# Nanobody variants against an archaeal HTH arsR-type domain-containing protein

Target sequence: MRNDMGMSLGKADKIILKLLTMSERALSTYEIAKKLNLSWATANVHCYKLMSLGAISGRNEEVKIGMRRIVWTLTDAEMQKEKEDVSL

Starting nanobody, numbered sequentially along the chain: QVQLQESGGGLVQPGGSLRLSCIASGRPISKMDDGWFRQVPGKERTFVSGIDRDSTNTYYVNSVKGRFTISRDRAKNTVYLQMNSLKPEDTAVYYCAARDLLIGKLYWGQGTQVTVSS

This is the structural model for those sequences.
């Protein structure tokens, strides 16, 4: 059996990716959870899984002095995969 | 330029059905990812349903799964949202969204009101 190091995307992974493709800005874990009616913990686990697979990236964002959150966007590689079909 | 125009909203009783339509112009829907969002006044716009450009995958938030169905008619360049078993909590303005995959740009319609009330 081939060792599948890359991709076993479940339903929550796929819907998070779809939400991010339909968003004009980075979204925090909280925003993702709220927009998808997921628990924060579920959103967090799946965002880190997606980051480890190279589909999304996170950056820290300061919302108030001393208060930071991570916000998520699609990676350039993931965005490029979406663009490839247009050129065919 | 992509333009999206929603229709099919209205007033309906709980348990009823509506079909929303979103006609796209300026680009074939086969070249775009499409989705529906909804917004209640005073709250953020939330995702409802999406469909991939080749129609192979559909996506639903848990609160609508089993009741709503997203679909497309490529000949009419139209995306649909069939909404069955409607509940008062489905009351919102529904927005069609499309992502132009060539340039990555996101387009929105103007919205259509759905009100579920006795």
């Amino acid at each position: 059996m081939r060792n599948d190091m890359g991709m076993s995307l479940g339903k929550a992974d796929k819907i998070i990716l779809k939400l991010l493709t339909m968003s004009e800005r980075a979204l925090s874990t909280y925003e993702i959870a709220k927009k998808l009616n997921l628990s924060w913990a579920t959103a967090n686990v799946h965002c880190y899984k997606l980051m480890s697979l190279g589909a999304i990236s996170g950056r820290n964002e300061e919302v108030k002095i001393g208060m930071r959150r991570i916000v998520w966007t699609l990676t350039d590689a993931e965005m490029q995969k979406e663009k490839e079909d247009v050129s065919l | 330029q992509v333009q999206l125009q929603e229709s099919g909203g209205g007033l309906v009783q709980p348990g009823g059905s509506l079909r929303l339509s979103c006609i796209a112009s300026g680009r074939p829907i086969s070249k775009m990812d499409d989705g529906w969002f909804r917004q209640v006044p005073g709250k953020e716009r939330t995702f409802v349903s999406g469909i991939d450009r080749d129609s192979t995958n559909t996506y639903y938030v848990n609160s609508v799964k089993g009741r709503f169905t997203i679909s497309r008619d490529r000949a009419k360049n139209t995306v649909y949202l069939q909404m069955n078993s409607l509940k008062p909590e489905d009351t919102a303005v529904y927005y069609c969204a499309a992502r132009d995959l060539l340039i990555g740009k996101l387009y929105w319609g103007q919205g259509t009101q759905v009100t579920v009330s006795s």

All structures and binding effects here were computed and would need confirming by experiment.

## Variant 1

Adding D52→Y/R53→K to the binder was predicted to weaken binding, so the starting design remained the running best. These CDR2 residues had formed salt bridges, D52 with target K18 and R53 with target D85. Tyrosine cannot supply the first, though lysine keeps the charge needed for the second. The variant had no reliable pose to show what replaced them.

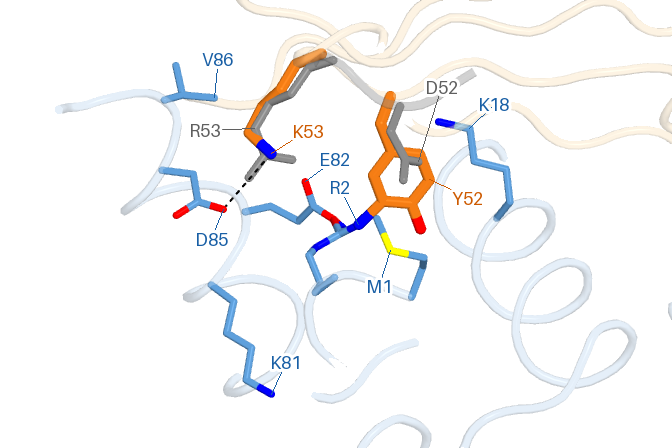
D52→Y/R53→K near target K18, E82 and D85, with old side chains gray, new ones orange and target residues blue. Only one of the repeated predictions is pictured each time, with dashes for its possible hydrogen bonds; the text follows the consensus of the predictions, so the two can differ.

## Variant 2

With Y59→E/R99→I, the predicted result was a large loss of binding, and the edits were dropped. Y59 in CDR2 had rested against target K14, I15 and K18, while R99 in CDR3 hydrogen-bonded to the backbone of target T21. No dependable pose emerged, but glutamate lacks the ring's broad surface and isoleucine's side chain cannot donate a hydrogen bond.

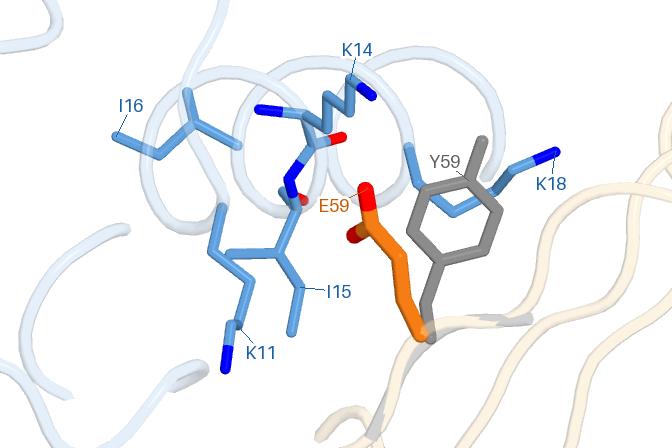
Y59→E laid onto the earlier pose, beside target K14, I15 and K18.

## Variant 3

I51→A/R53→K/D54→S was a probable impairment and was not kept. Within CDR2, I51 had only grazed target K18, D54 had no stable contact, and R53 paired with target D85. The new pose was uncertain, leaving the cause unresolved.

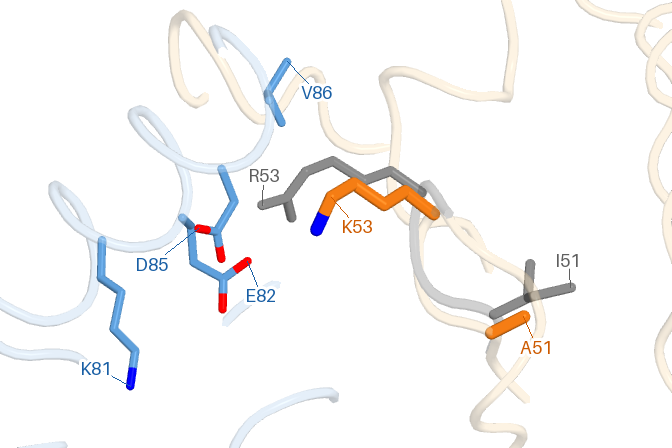
I51→A/R53→K, with target E82, D85 and V86.

## Variant 4

R53→K/D54→S/G104→N was expected to improve binding and became the running best. K53 traded arginine's salt bridge for packing against target D85 and a hydrogen bond to the backbone of target E82. S54 brushed target D85, N104 in CDR3 brushed target E24, and binder L101 gained contact with target M79.

Removing D54's negative charge may have suited this acidic stretch. Variant 3 shared both CDR2 edits, however, so I51→A was probably harmful, G104→N helpful, or both.

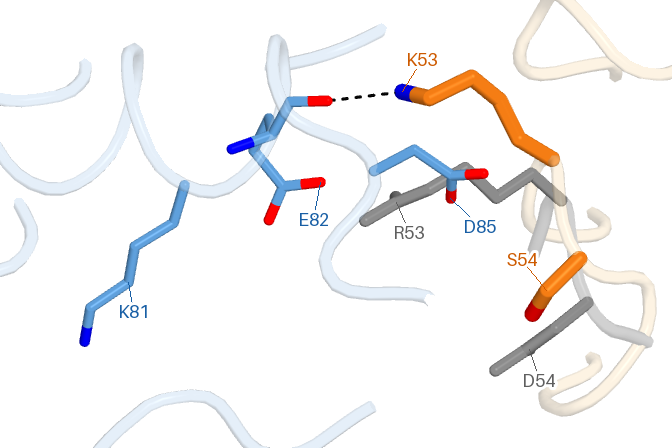
R53→K/D54→S near target K81, E82 and D85.

## Variant 5

Adding D33→S/Y59→L made modelled binding much weaker, and the running best stood. In CDR1, D33's salt bridge with target K18 became a hydrogen bond, and binder D52 also lost its bridge to that lysine. L59 touched the same target residues as tyrosine had. Losing both charge pairs plausibly outweighed relief from D33's repulsion with target E82.

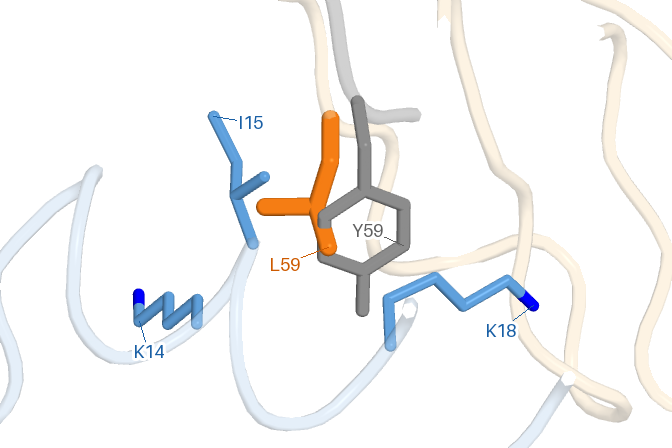
Y59→L against target K14, I15 and K18.

## Variant 6

When the binder took on D52→N/L106→Q, predicted binding improved, giving a new running best. Neutral N52 gave up the salt bridge with target K18 and hydrogen-bonded to target D85, which an aspartate would tend to repel. Binder K53 also gained hydrogen bonds to that target residue.

In CDR3, Q106 exchanged packing on target M22 for a hydrogen bond to its backbone. The richer network around target D85 may have offset lost binder contacts with target I15 and L36, though neither edit was tested alone.

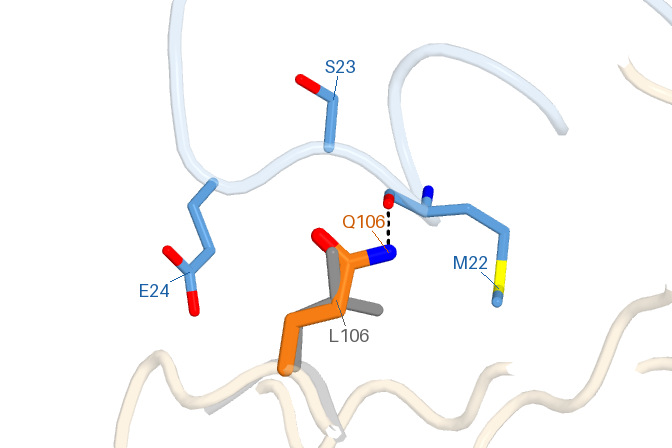
L106→Q beside target M22, S23 and E24.

## Variant 7

N52→D/K53→A/S55→G/Q106→M was a probable severe impairment and was discarded. D52 returned to target K18, while A53 lost lysine's hydrogen bonds to target E82 and D85. M106 packed against target M22 and E24 without glutamine's hydrogen bonds, and position 55 stayed out of contact. Recovering the salt bridge apparently could not make up for the dismantled polar contacts.

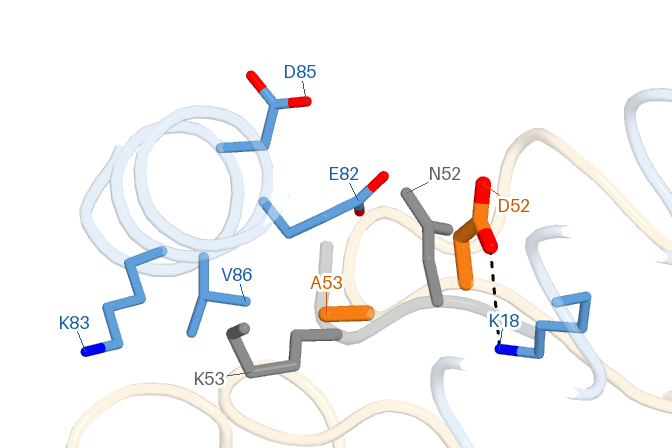
N52→D/K53→A with target K18, E82, D85 and V86.

## Variant 8

I51→A/L102→G was expected to weaken binding and was set aside. A51 preserved the backbone hydrogen bond to target K18, but G102 in CDR3 lost leucine's packing against target K83. That lost contact, or looser binder loops after the trimming of two hydrophobic side chains, could explain the decline.

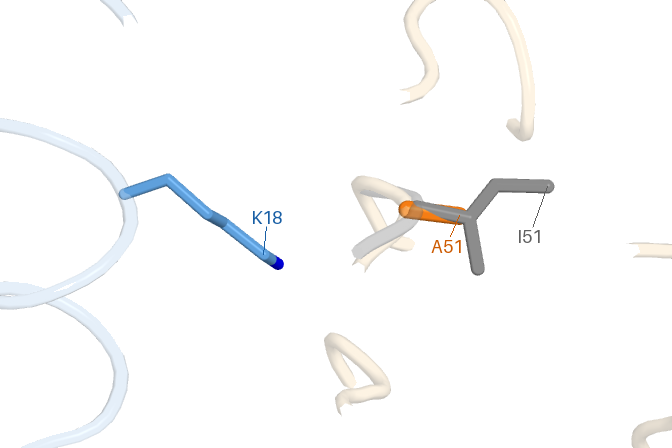
I51→A near target K18.

## Variant 9

Adding K53→A/R99→Q made predicted binding far weaker, so neither edit was retained. K53 had bonded to the backbone of target E82 and D85, and R99 to that of target T21 and S23. No trustworthy pose was found, but shortening both side chains probably loosened two separate anchors.

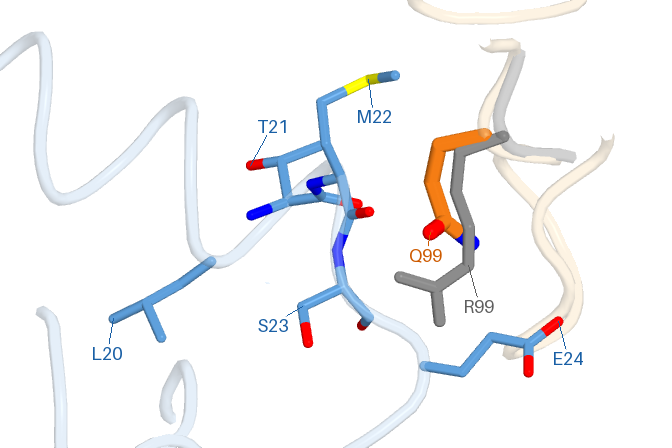
R99→Q laid onto the earlier pose, near target T21, M22, S23 and E24.

## Variant 10

With L102→G/N104→G, the computed result was a large loss of binding, and the running best was unchanged. L102 had leaned on target K83, whereas N104 only skimmed target E24. The pose became uncertain, perhaps because two added glycines left CDR3 too flexible.

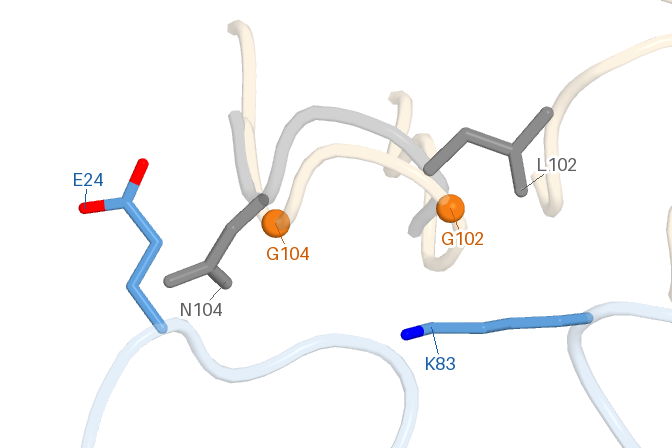
L102→G/N104→G laid onto the earlier pose, with target E24 and K83.

## Variant 11

A97→G/L101→W in CDR3 was a probable major impairment and was rejected. A97 had lightly touched target M22, and L101 had nestled among target T21, M79, E82 and K83. Tryptophan may have been too bulky for that space, although no reliable pose confirmed a clash.

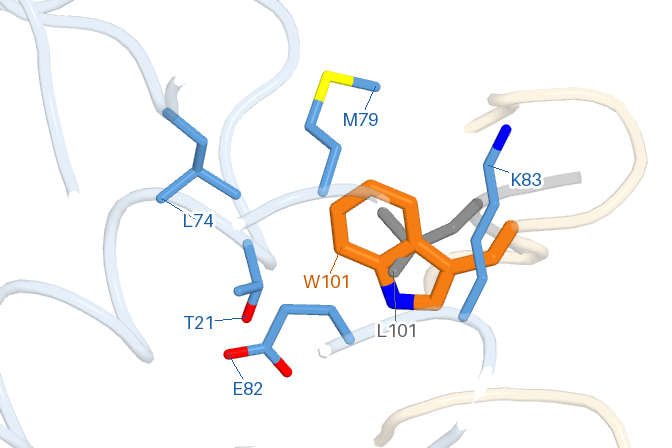
L101→W among target T21, M79, E82 and K83.

## Variant 12

S30→R/K31→E/N104→G/Q106→L was expected to improve binding and became the running best. Neither R30 nor E31 in CDR1 held a steady contact, and G104 skimmed target E24 as asparagine had. L106 again packed on target M22 in place of glutamine's hydrogen bond, and binder D34 gained a backbone hydrogen bond to target K18.

These small shifts did not clearly explain the gain. Positions 104 and 106 had returned to their starting residues, so neither N104 nor Q106 appeared essential.

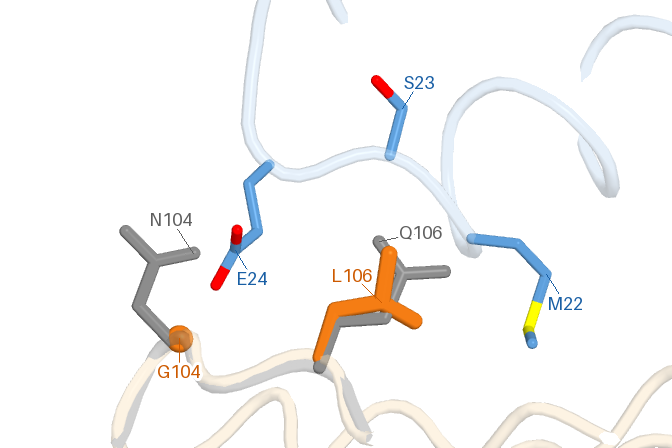
N104→G/Q106→L beside target M22, S23 and E24.

## Variant 13

Adding G35→M/K53→Y/S54→Y/R99→T sharply weakened predicted binding, and the edits were dropped. Binder K53 and S54 had both hydrogen-bonded to target D85, R99 had held the backbone of target T21 and S23, and G35 in CDR1 lay just against target M22. The pose was unresolved; crowding and lost hydrogen bonds were both plausible causes.

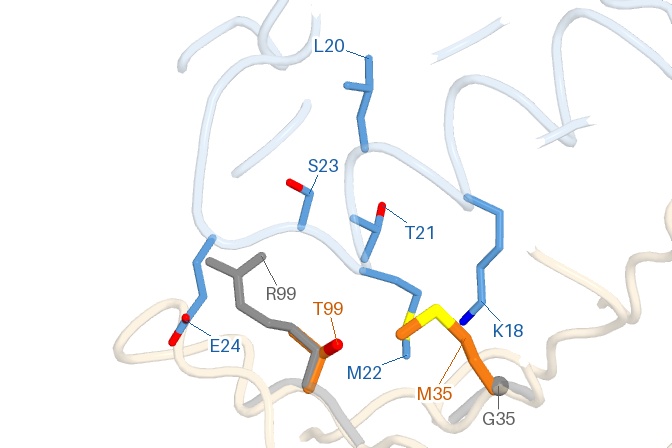
G35→M/R99→T laid onto the earlier pose, near target K18, T21, M22 and S23.

## Variant 14

With D34→E/G35→L/I51→L, the modelled result was a large loss of binding, leaving the running best in place. D34 and I51 had bonded to target K18 through their backbones, which the new residues could in principle also do. No dependable pose emerged, but leucine at 35 may have crowded target M22 or disturbed the binder's fold.

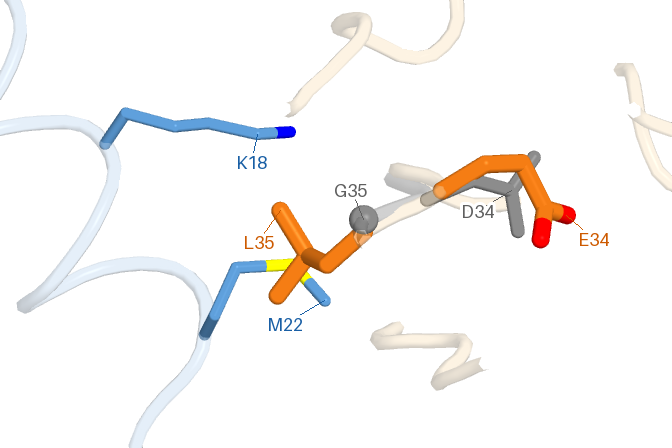
D34→E/G35→L laid onto the earlier pose, with target K18 and M22.

## Variant 15

D34→T/K53→A/R99→F/L101→G was a probable severe impairment and was not kept. It removed the side chains that had bonded to the target backbone from binder positions 53 and 99, along with the leucine touching target T21, M79, E82 and K83. With so much changed and no reliable pose, no single edit could be blamed.

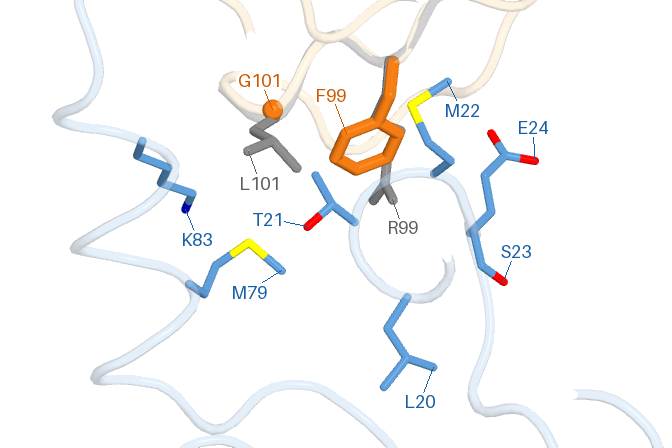
R99→F/L101→G laid onto the earlier pose, near target T21, M22, M79 and K83.

## Variant 16

G50→R/S54→Y/G104→I/L106→I was expected to weaken binding greatly and was discarded. Binder G50 had grazed target K18, S54 had bonded to target D85, and G104 and L106 had met target E24. The pose was uncertain. Three small residues had become bulky, and R50 may also have been repelled by target K18.

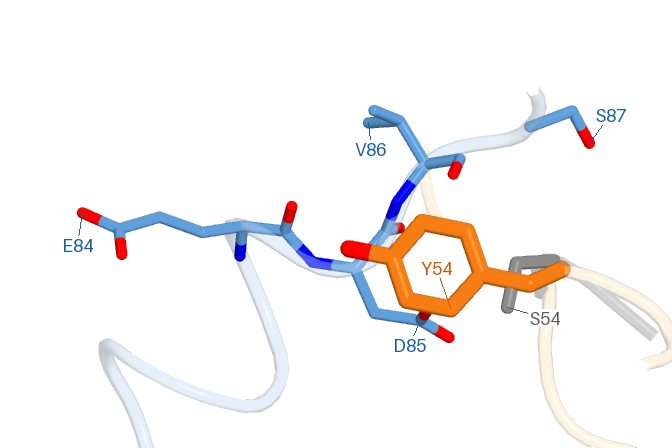
S54→Y laid onto the earlier pose, beside target E84, D85, V86 and S87.

## Variant 17

Adding D33→M/Y59→M/L106→M made computed binding much weaker, and the running best stood. M59 and M106 kept their predecessors' contacts. M33 packed against target K18, T21 and M22 but could not form the salt bridge with K18, and binder K53 lost its hydrogen bond to target E82. As in variant 5, the missing charge was a likely cause, though both variants also replaced Y59.

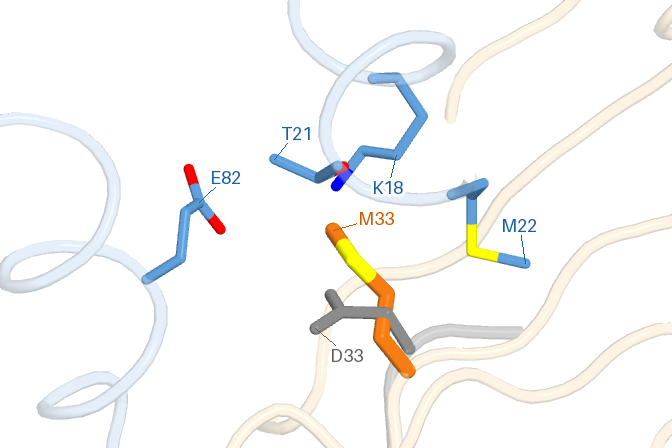
D33→M with target K18, T21, M22 and E82.

## Variant 18

With R99→Y/L101→Y/L106→T in CDR3, the predicted result was a large loss of binding, and the edits were dropped. No convincing pose was obtained. Rigid rings may have fitted poorly where R99 reached the backbone of target T21 and S23 and L101 met target M79, while threonine offered less surface to target M22 than L106.

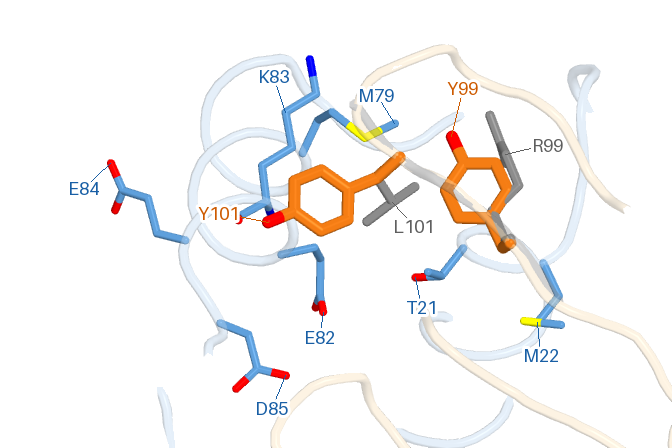
R99→Y/L101→Y near target T21, M22, M79, E82 and K83.

## The best design and what the target favored

Variant 12 was the best overall, with a confidently modelled interface and predicted binding far better than at the start. Its net edits were S30→R/K31→E/D52→N/R53→K/D54→S.

Final sequence: QVQLQESGGGLVQPGGSLRLSCIASGRPIREMDDGWFRQVPGKERTFVSGINKSSTNTYYVNSVKGRFTISRDRAKNTVYLQMNSLKPEDTAVYYCAARDLLIGKLYWGQGTQVTVSS

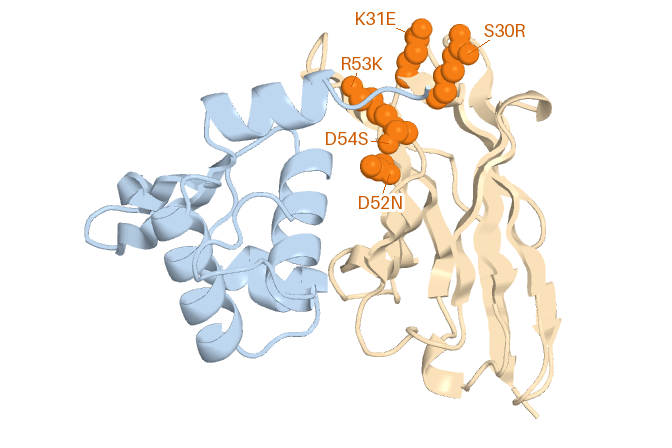
The final complex, with the target pale blue, the binder pale orange and side chains that differ from the start as orange spheres.

Edits always came in groups, so preferences at single positions remained inferences. The predictions favored an acidic binder residue at 33 to pair with target K18. They also favored N52, K53 and S54, a polar CDR2 patch without negative charge that hydrogen-bonded to target D85 and the nearby backbone.

In CDR3, they favored R99 for reaching the backbone of target T21 and S23, and leucines at 101 and 102 for packing around target M79 and K83. Binder position 106 accommodated leucine or glutamine beside target M22 and E24. Aromatic Y59 covered target K14 and K18, while framework F37 and F47, never edited, packed on target I15, L19, M22 and L36.

The predictions argued against removing D33's charge, replacing Y59 or R99, and trimming I51, K53 or L102. They also disfavored bulky residues at binder positions 35, 50 and 54, and aromatic rings at 101.